Shaping a minibinder against acyl-homoserine-lactone synthase

Acyl-homoserine-lactone synthase is a bacterial enzyme that makes quorum-sensing signals. The site considered here spans helices, strands and loops, mixing greasy patches with charged side chains.

Target sequence: MNYDIKIFTPAHIDRGDLRAMFKLRYSVFHERLGWDVKSQDGMERDEFDDLPEVAYVLAKHPNGSVDACWRLLPTTGAYMLRDSFPELLHGQPAPHSDDCWELSRFAVATDRVGTANATFGDMPMALMRQSAQFALENNISRYVTVTTPVMERMLRHQGLHVHRMGPSIRIGVASAVALIVEIDHITLSAIGSQAAH

Starting binder: MPPLFELTVYLDQFDEENRELIREVAEELERVTKGRVRIRLIEDSSRERLSDEDQNRVMSALFQLYVYYVYFAGFRRR

The 78-residue binder presents two helices and a C-terminal loop. Each round tests substitutions in the incumbent, the best binder so far. Every structure and outcome here is a computed prediction, not a laboratory measurement.

1. Problem: What do Q64S and Y68N do in the second helix? Solution: Predicted binding is essentially unchanged, and the incumbent stays. Ser64 trades glutamine's hydrogen bond to the target's Gly121 backbone for contact with its Phe120. Asn68 loses a backbone hydrogen bond to the target's Arg32 but still meets its Val108 and Thr110.

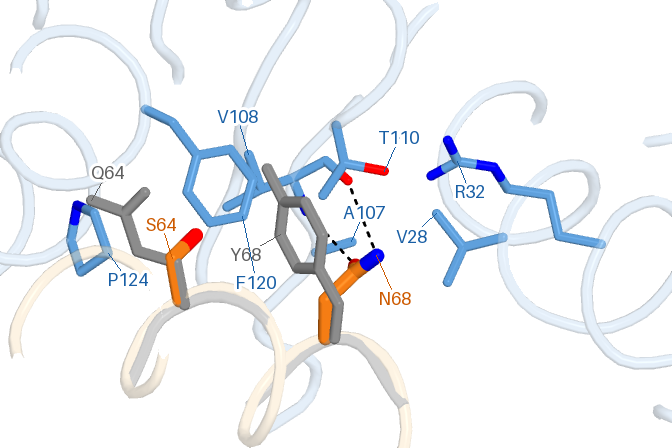
Q64S and Y68N near the target's Val108, Thr110 and Phe120, with old side chains gray, new ones orange and target residues blue. These views use one predicted model apiece and draw its polar contacts as dashes; a bond that most other predictions lack is treated as absent in the text.

2. Problem: How does E24D, shortening an acid in the first helix, fare? Solution: Computed binding goes up, and Asp24 is kept. It preserves glutamate's salt bridge to the target's Arg153 while giving up the packing against it. The shorter link may seat the helix better, though the pose shifts and distant contacts change too.

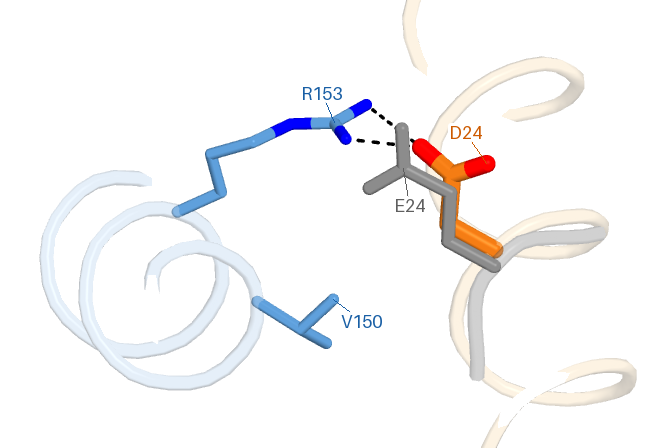
E24D beside the target's Val150 and Arg153.

3. Problem: What if D24G removes that side chain? Solution: The variant comes out behind in the prediction and is dropped. The salt bridge to the target's Arg153 disappears and the binder moves. Losing the charge is a likely cost, and glycine also tends to loosen helices.

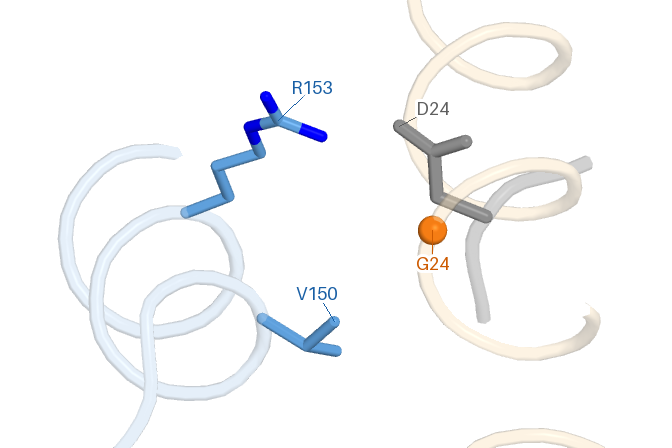
D24G with the target's Val150 and Arg153.

4. Problem: What about D24L with F63Y, one in each helix? Solution: Predicted binding is sharply reduced, with no reliable pose, so the incumbent stands. Leucine cannot form the salt bridge, while tyrosine brings a hydroxyl to a ring that lay among the target's Met125, Met128, Met154 and Leu155. Either could be responsible.

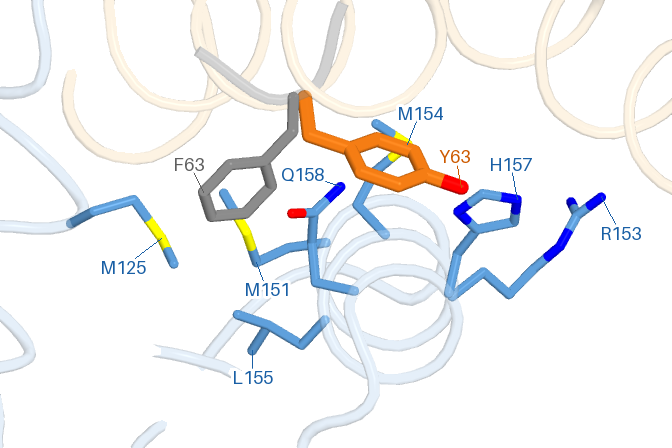
F63Y laid onto the earlier pose, near the target's Met125, Met154 and Leu155.

5. Problem: How do L21N and Y69M, also in separate helices, compare? Solution: Computed binding goes far down, and both are discarded. The binder's placement becomes uncertain. Leu21 rested against the target's Arg153, Met154 and His157, and Tyr69 against its Thr110. Small, polar asparagine may be a poor stand-in for leucine's hydrocarbon surface.

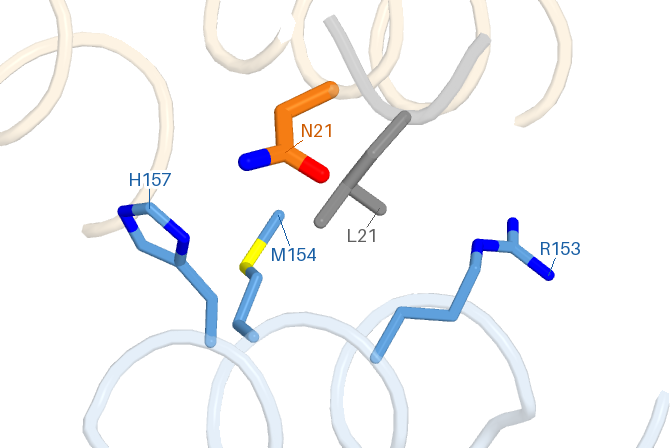
L21N with the target's Arg153, Met154 and His157.

6. Problem: What follows from V25F in the first helix and F75Y in the terminal loop? Solution: The pair is predicted to diminish binding greatly and is rejected. No trustworthy pose emerges. Val25 touched the target's Met154, and Phe75 nestled among its Phe85, Val146 and Ala176. Extra bulk at the former or a buried hydroxyl at the latter could be to blame.

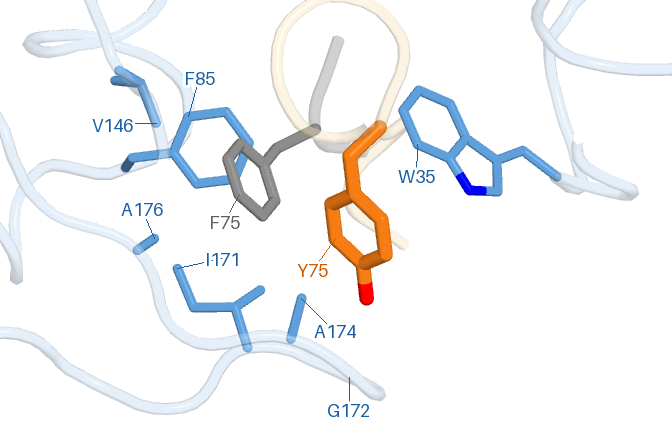
F75Y near the target's Phe85, Val146 and Ala176.

7. Problem: What happens with F63M and, at the chain's end, R78E? Solution: Predicted binding is reduced, leaving the incumbent in place. Met63 reaches the target's Phe120 and Met154 but gives up the ring's contacts with its Met125, Met128 and Leu155, and the pose shifts. Position 78 only grazes the target either way, so the missing ring is the likelier cause.

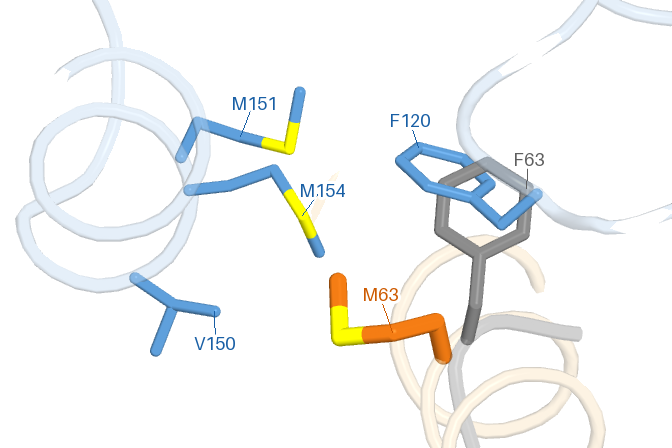
F63M with the target's Phe120, Met151 and Met154.

8. Problem: Does L7Y, in the binder's first strand, matter? Solution: Computed binding holds level, and Leu7 stays. Leucine has no lasting target contact, and tyrosine merely brushes the target's Thr115, probably too peripheral a touch to count.

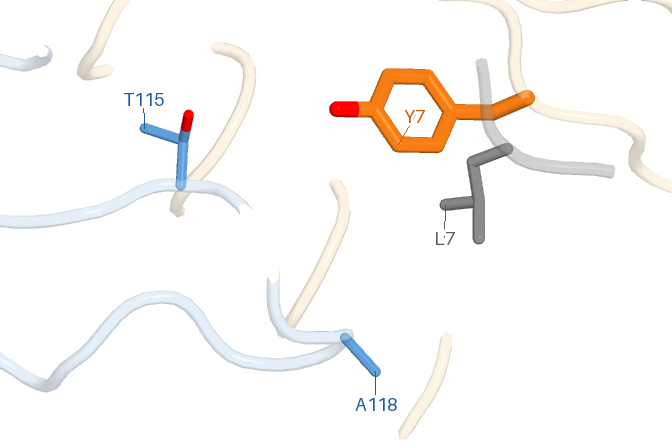
L7Y near the target's Thr115 and Ala118.

9. Problem: What do V32F in the first helix and R77K in the terminal loop bring? Solution: They come out ahead in the prediction and join the incumbent. Valine scarcely met the target's Leu33, whereas Phe32 reaches its Ala174. Lys77 rests against the target's Ser84, surrendering arginine's hydrogen bond there and its salt bridge to Glu87. New hydrophobic packing may outweigh those losses, but neither substitution is tested alone.

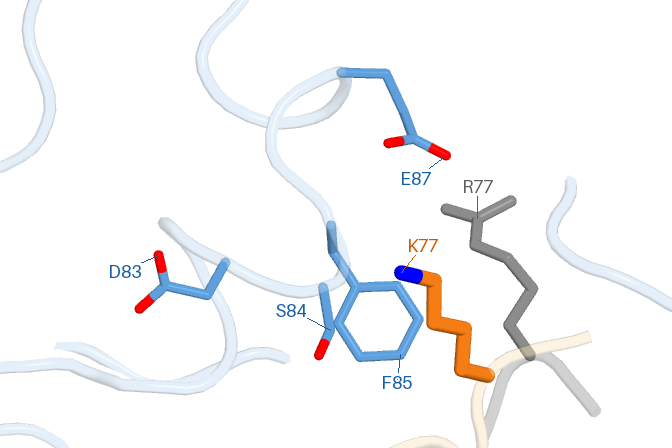
R77K beside the target's Ser84, Phe85 and Glu87.

10. Problem: How does the first helix's L21Q fare alongside the loop's G74E? Solution: Predicted binding is drastically reduced, and neither is kept. The pose cannot be trusted. Leu21 again gives way to a polar residue, and Gly74, which made a backbone hydrogen bond with the target's Val146, gains a charged side chain that may not fit.

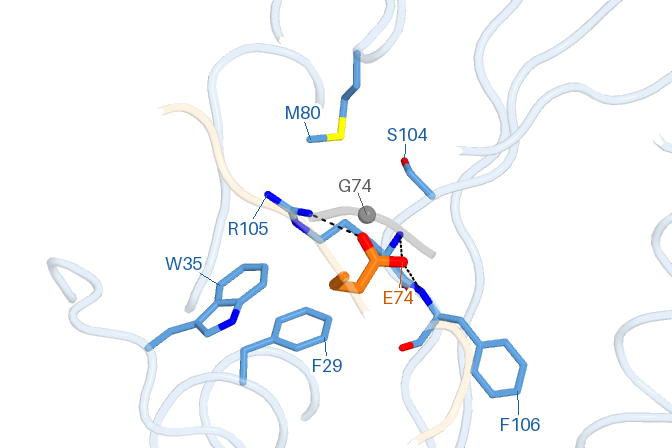
G74E among the target's Trp35, Ser104, Arg105 and Phe106.

11. Problem: What of E28M, Y68N and F75L, spanning both helices and the loop? Solution: The trio falls far behind in the prediction, without a dependable pose, and is dropped. Glu28 touched the target's Val150, while Tyr68 and Phe75 covered broad, largely hydrophobic patches. Y68N was tolerated in round 1, which casts suspicion on the other two, although the background has since changed.

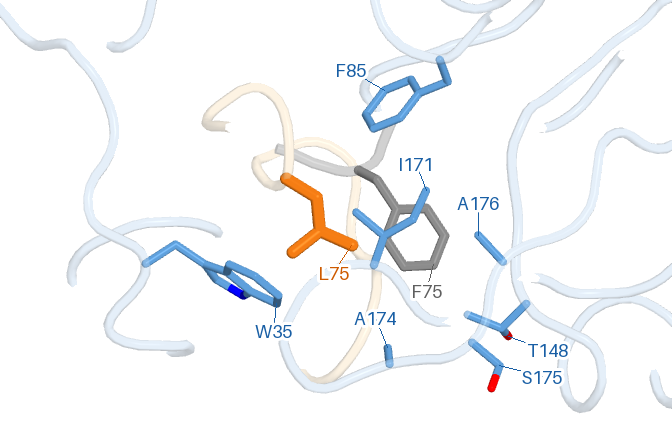
F75L near the target's Phe85, Ile171 and Ala176.

12. Problem: What comes of M59F in the second helix and R76F in the loop? Solution: Together they are predicted to boost binding, and both carry forward. Phe59 keeps methionine's contact with the target's His157. Arg76 lay against the target's Trp35, but Phe76 settles among its Phe85, Val146, Ile171 and Ala176, much the same pocket Phe75 occupied. Burying a ring there is a plausible, though unisolated, source of the gain.

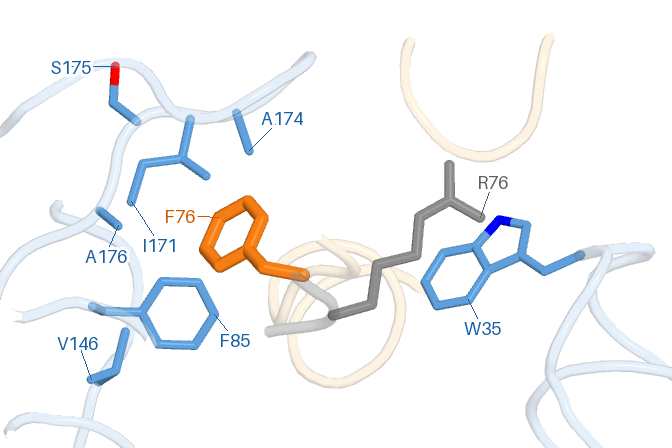
R76F with the target's Trp35, Phe85, Val146 and Ile171.

13. Problem: Do the helical substitutions R31N and Q64D make a difference? Solution: Predicted binding is about the same, so the incumbent remains. Asn31 loses arginine's hydrogen bond to the target's Val173 backbone, and Asp64, like glutamine, only skims the target's loop around Gly121. Neither position seems to bear much load.

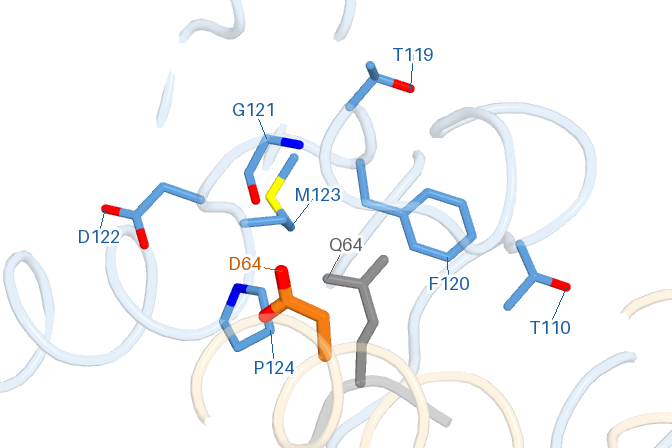
Q64D beside the target's Phe120, Gly121 and Pro124.

14. Problem: What about L4E near the N-terminus, Y66H in the second helix and A73G just beyond it? Solution: Computed binding goes up, and all three are adopted. Glu4 forms a salt bridge with the target's Arg32, where leucine made no steady contact. His66 still packs against the target's Val150 and Met151, while the hydrogen bond to its Thr148 passes from Tyr66 to the binder's Glu28. Gly73 trades contact with the target's Trp35 for a backbone hydrogen bond to its Val146, perhaps through added flexibility. The credit cannot be divided.

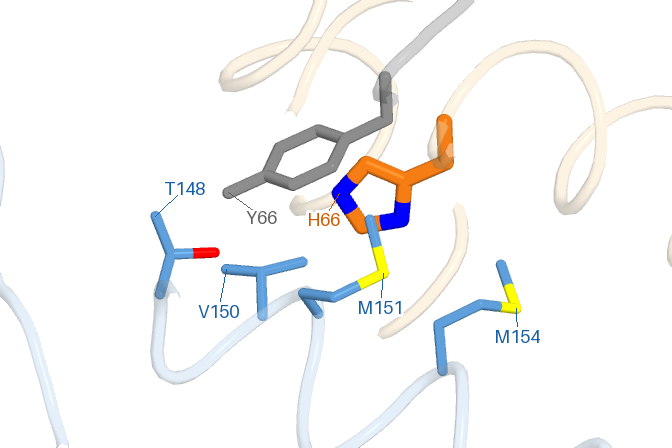
Y66H with the target's Thr148, Val150 and Met151.

15. Problem: How does Y68L, late in the second helix, perform alone? Solution: Predicted binding is improved, making this the incumbent. Leu68 retains tyrosine's packing against the target's Val108, Thr110, Phe120 and Pro124, releases its Met123, and restores a backbone hydrogen bond to its Arg32. A compact hydrophobic side chain may let the helix sit more snugly.

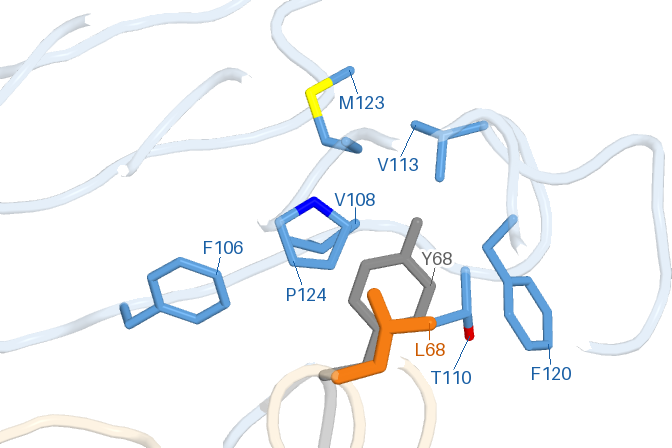
Y68L among the target's Val108, Thr110, Phe120 and Pro124.

16. Problem: What happens when the reversion H66Y accompanies F75P in the loop? Solution: Computed binding goes down steeply, and both are rejected. Tyr66 reclaims the hydrogen bond to the target's Thr148, and Glu28 loses it. Phe75 lay against the target's Leu33 and Trp35, whereas proline keeps Trp35 and shifts toward Val37 and Arg105. Earlier incumbents carried Tyr66, so proline's rigid backbone is the stronger suspect.

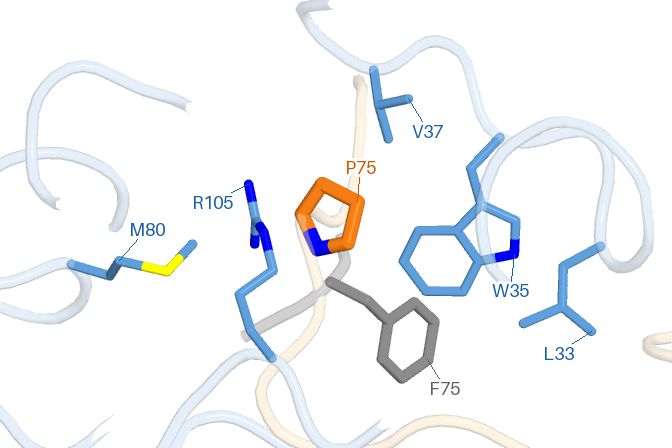
F75P near the target's Leu33, Trp35, Val37 and Arg105.

17. Problem: What does F72I do early in that loop? Solution: The prediction is roughly a tie, and Phe72 stays. Isoleucine keeps contact with the target's Leu33 and adds its Phe29, but backbone hydrogen bonds to its Arg105 and Phe106 lapse. The gain and losses may cancel.

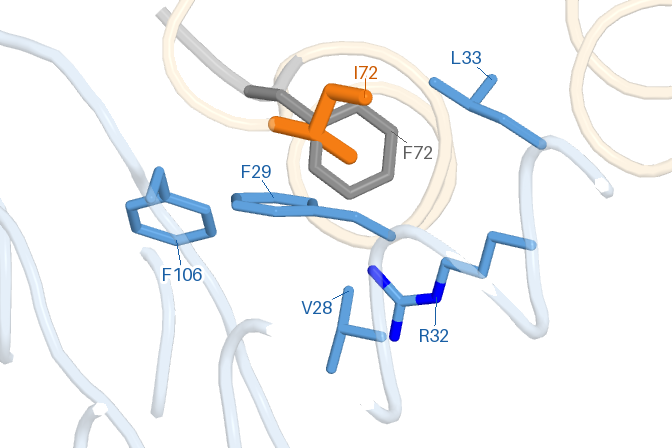
F72I beside the target's Phe29, Leu33 and Phe106.

18. Problem: How does a ring at position 68 fare with L68F? Solution: It is predicted to diminish binding, so leucine remains. Phe68 reaches the target's Val113, Thr115 and Met123 but loses the contact with its Phe120 and the backbone hydrogen bond to its Arg32. Both aromatics trail leucine, suggesting that fit matters more than size here.

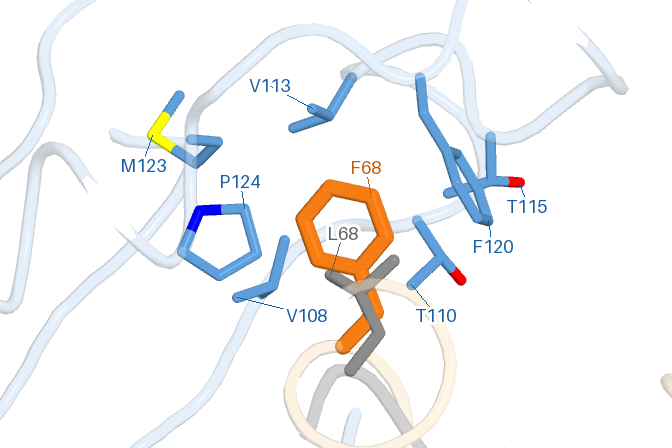
L68F with the target's Val108, Val113, Phe120 and Met123.

The best design overall comes from round 15 and carries L4E, E24D, V32F, M59F, Y66H, Y68L, A73G, R76F and R77K. Its predicted binding is far better than the starting binder's, with a confidently modelled interface.

Final binder: MPPEFELTVYLDQFDEENRELIRDVAEELERFTKGRVRIRLIEDSSRERLSDEDQNRVFSALFQLHVLYVYFGGFFKR

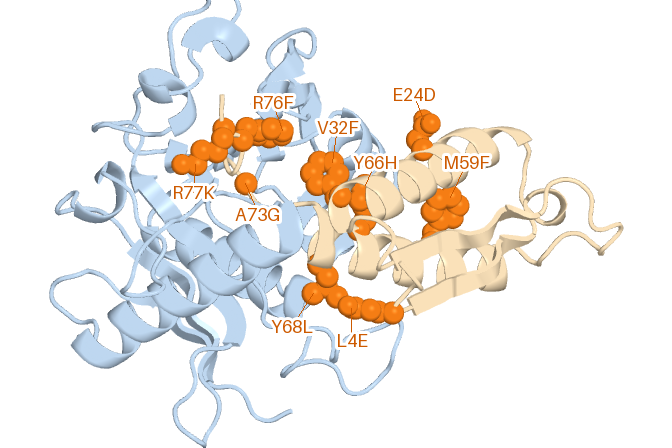
The final complex, with the target pale blue, the binder pale orange and side chains changed from the start as orange spheres.

What does this target want? The predictions favor a mostly hydrophobic interface with a few polar anchors. The clearest preferences, from single substitutions, are aspartate at binder position 24, facing the target's Arg153, and leucine at 68, against its Val108 and Phe120. Position 72 accepts either phenylalanine or isoleucine.

With less certainty, the predictions favor the binder's Leu21 and Phe63 along the target helix bearing Met154, and its Phe76 in the pocket by the target's Phe85 and Ile171. Glycines at binder positions 73 and 74 appear to suit backbone pairing with the target's Arg105 and Val146. Positions 7, 31 and 64 look permissive.

The changes to avoid are removing the acid at 24 and putting a ring at 68. Polar residues at 21, replacements for Phe63 or Phe75, and glutamate at 74 also look risky, though each is tested only alongside other substitutions.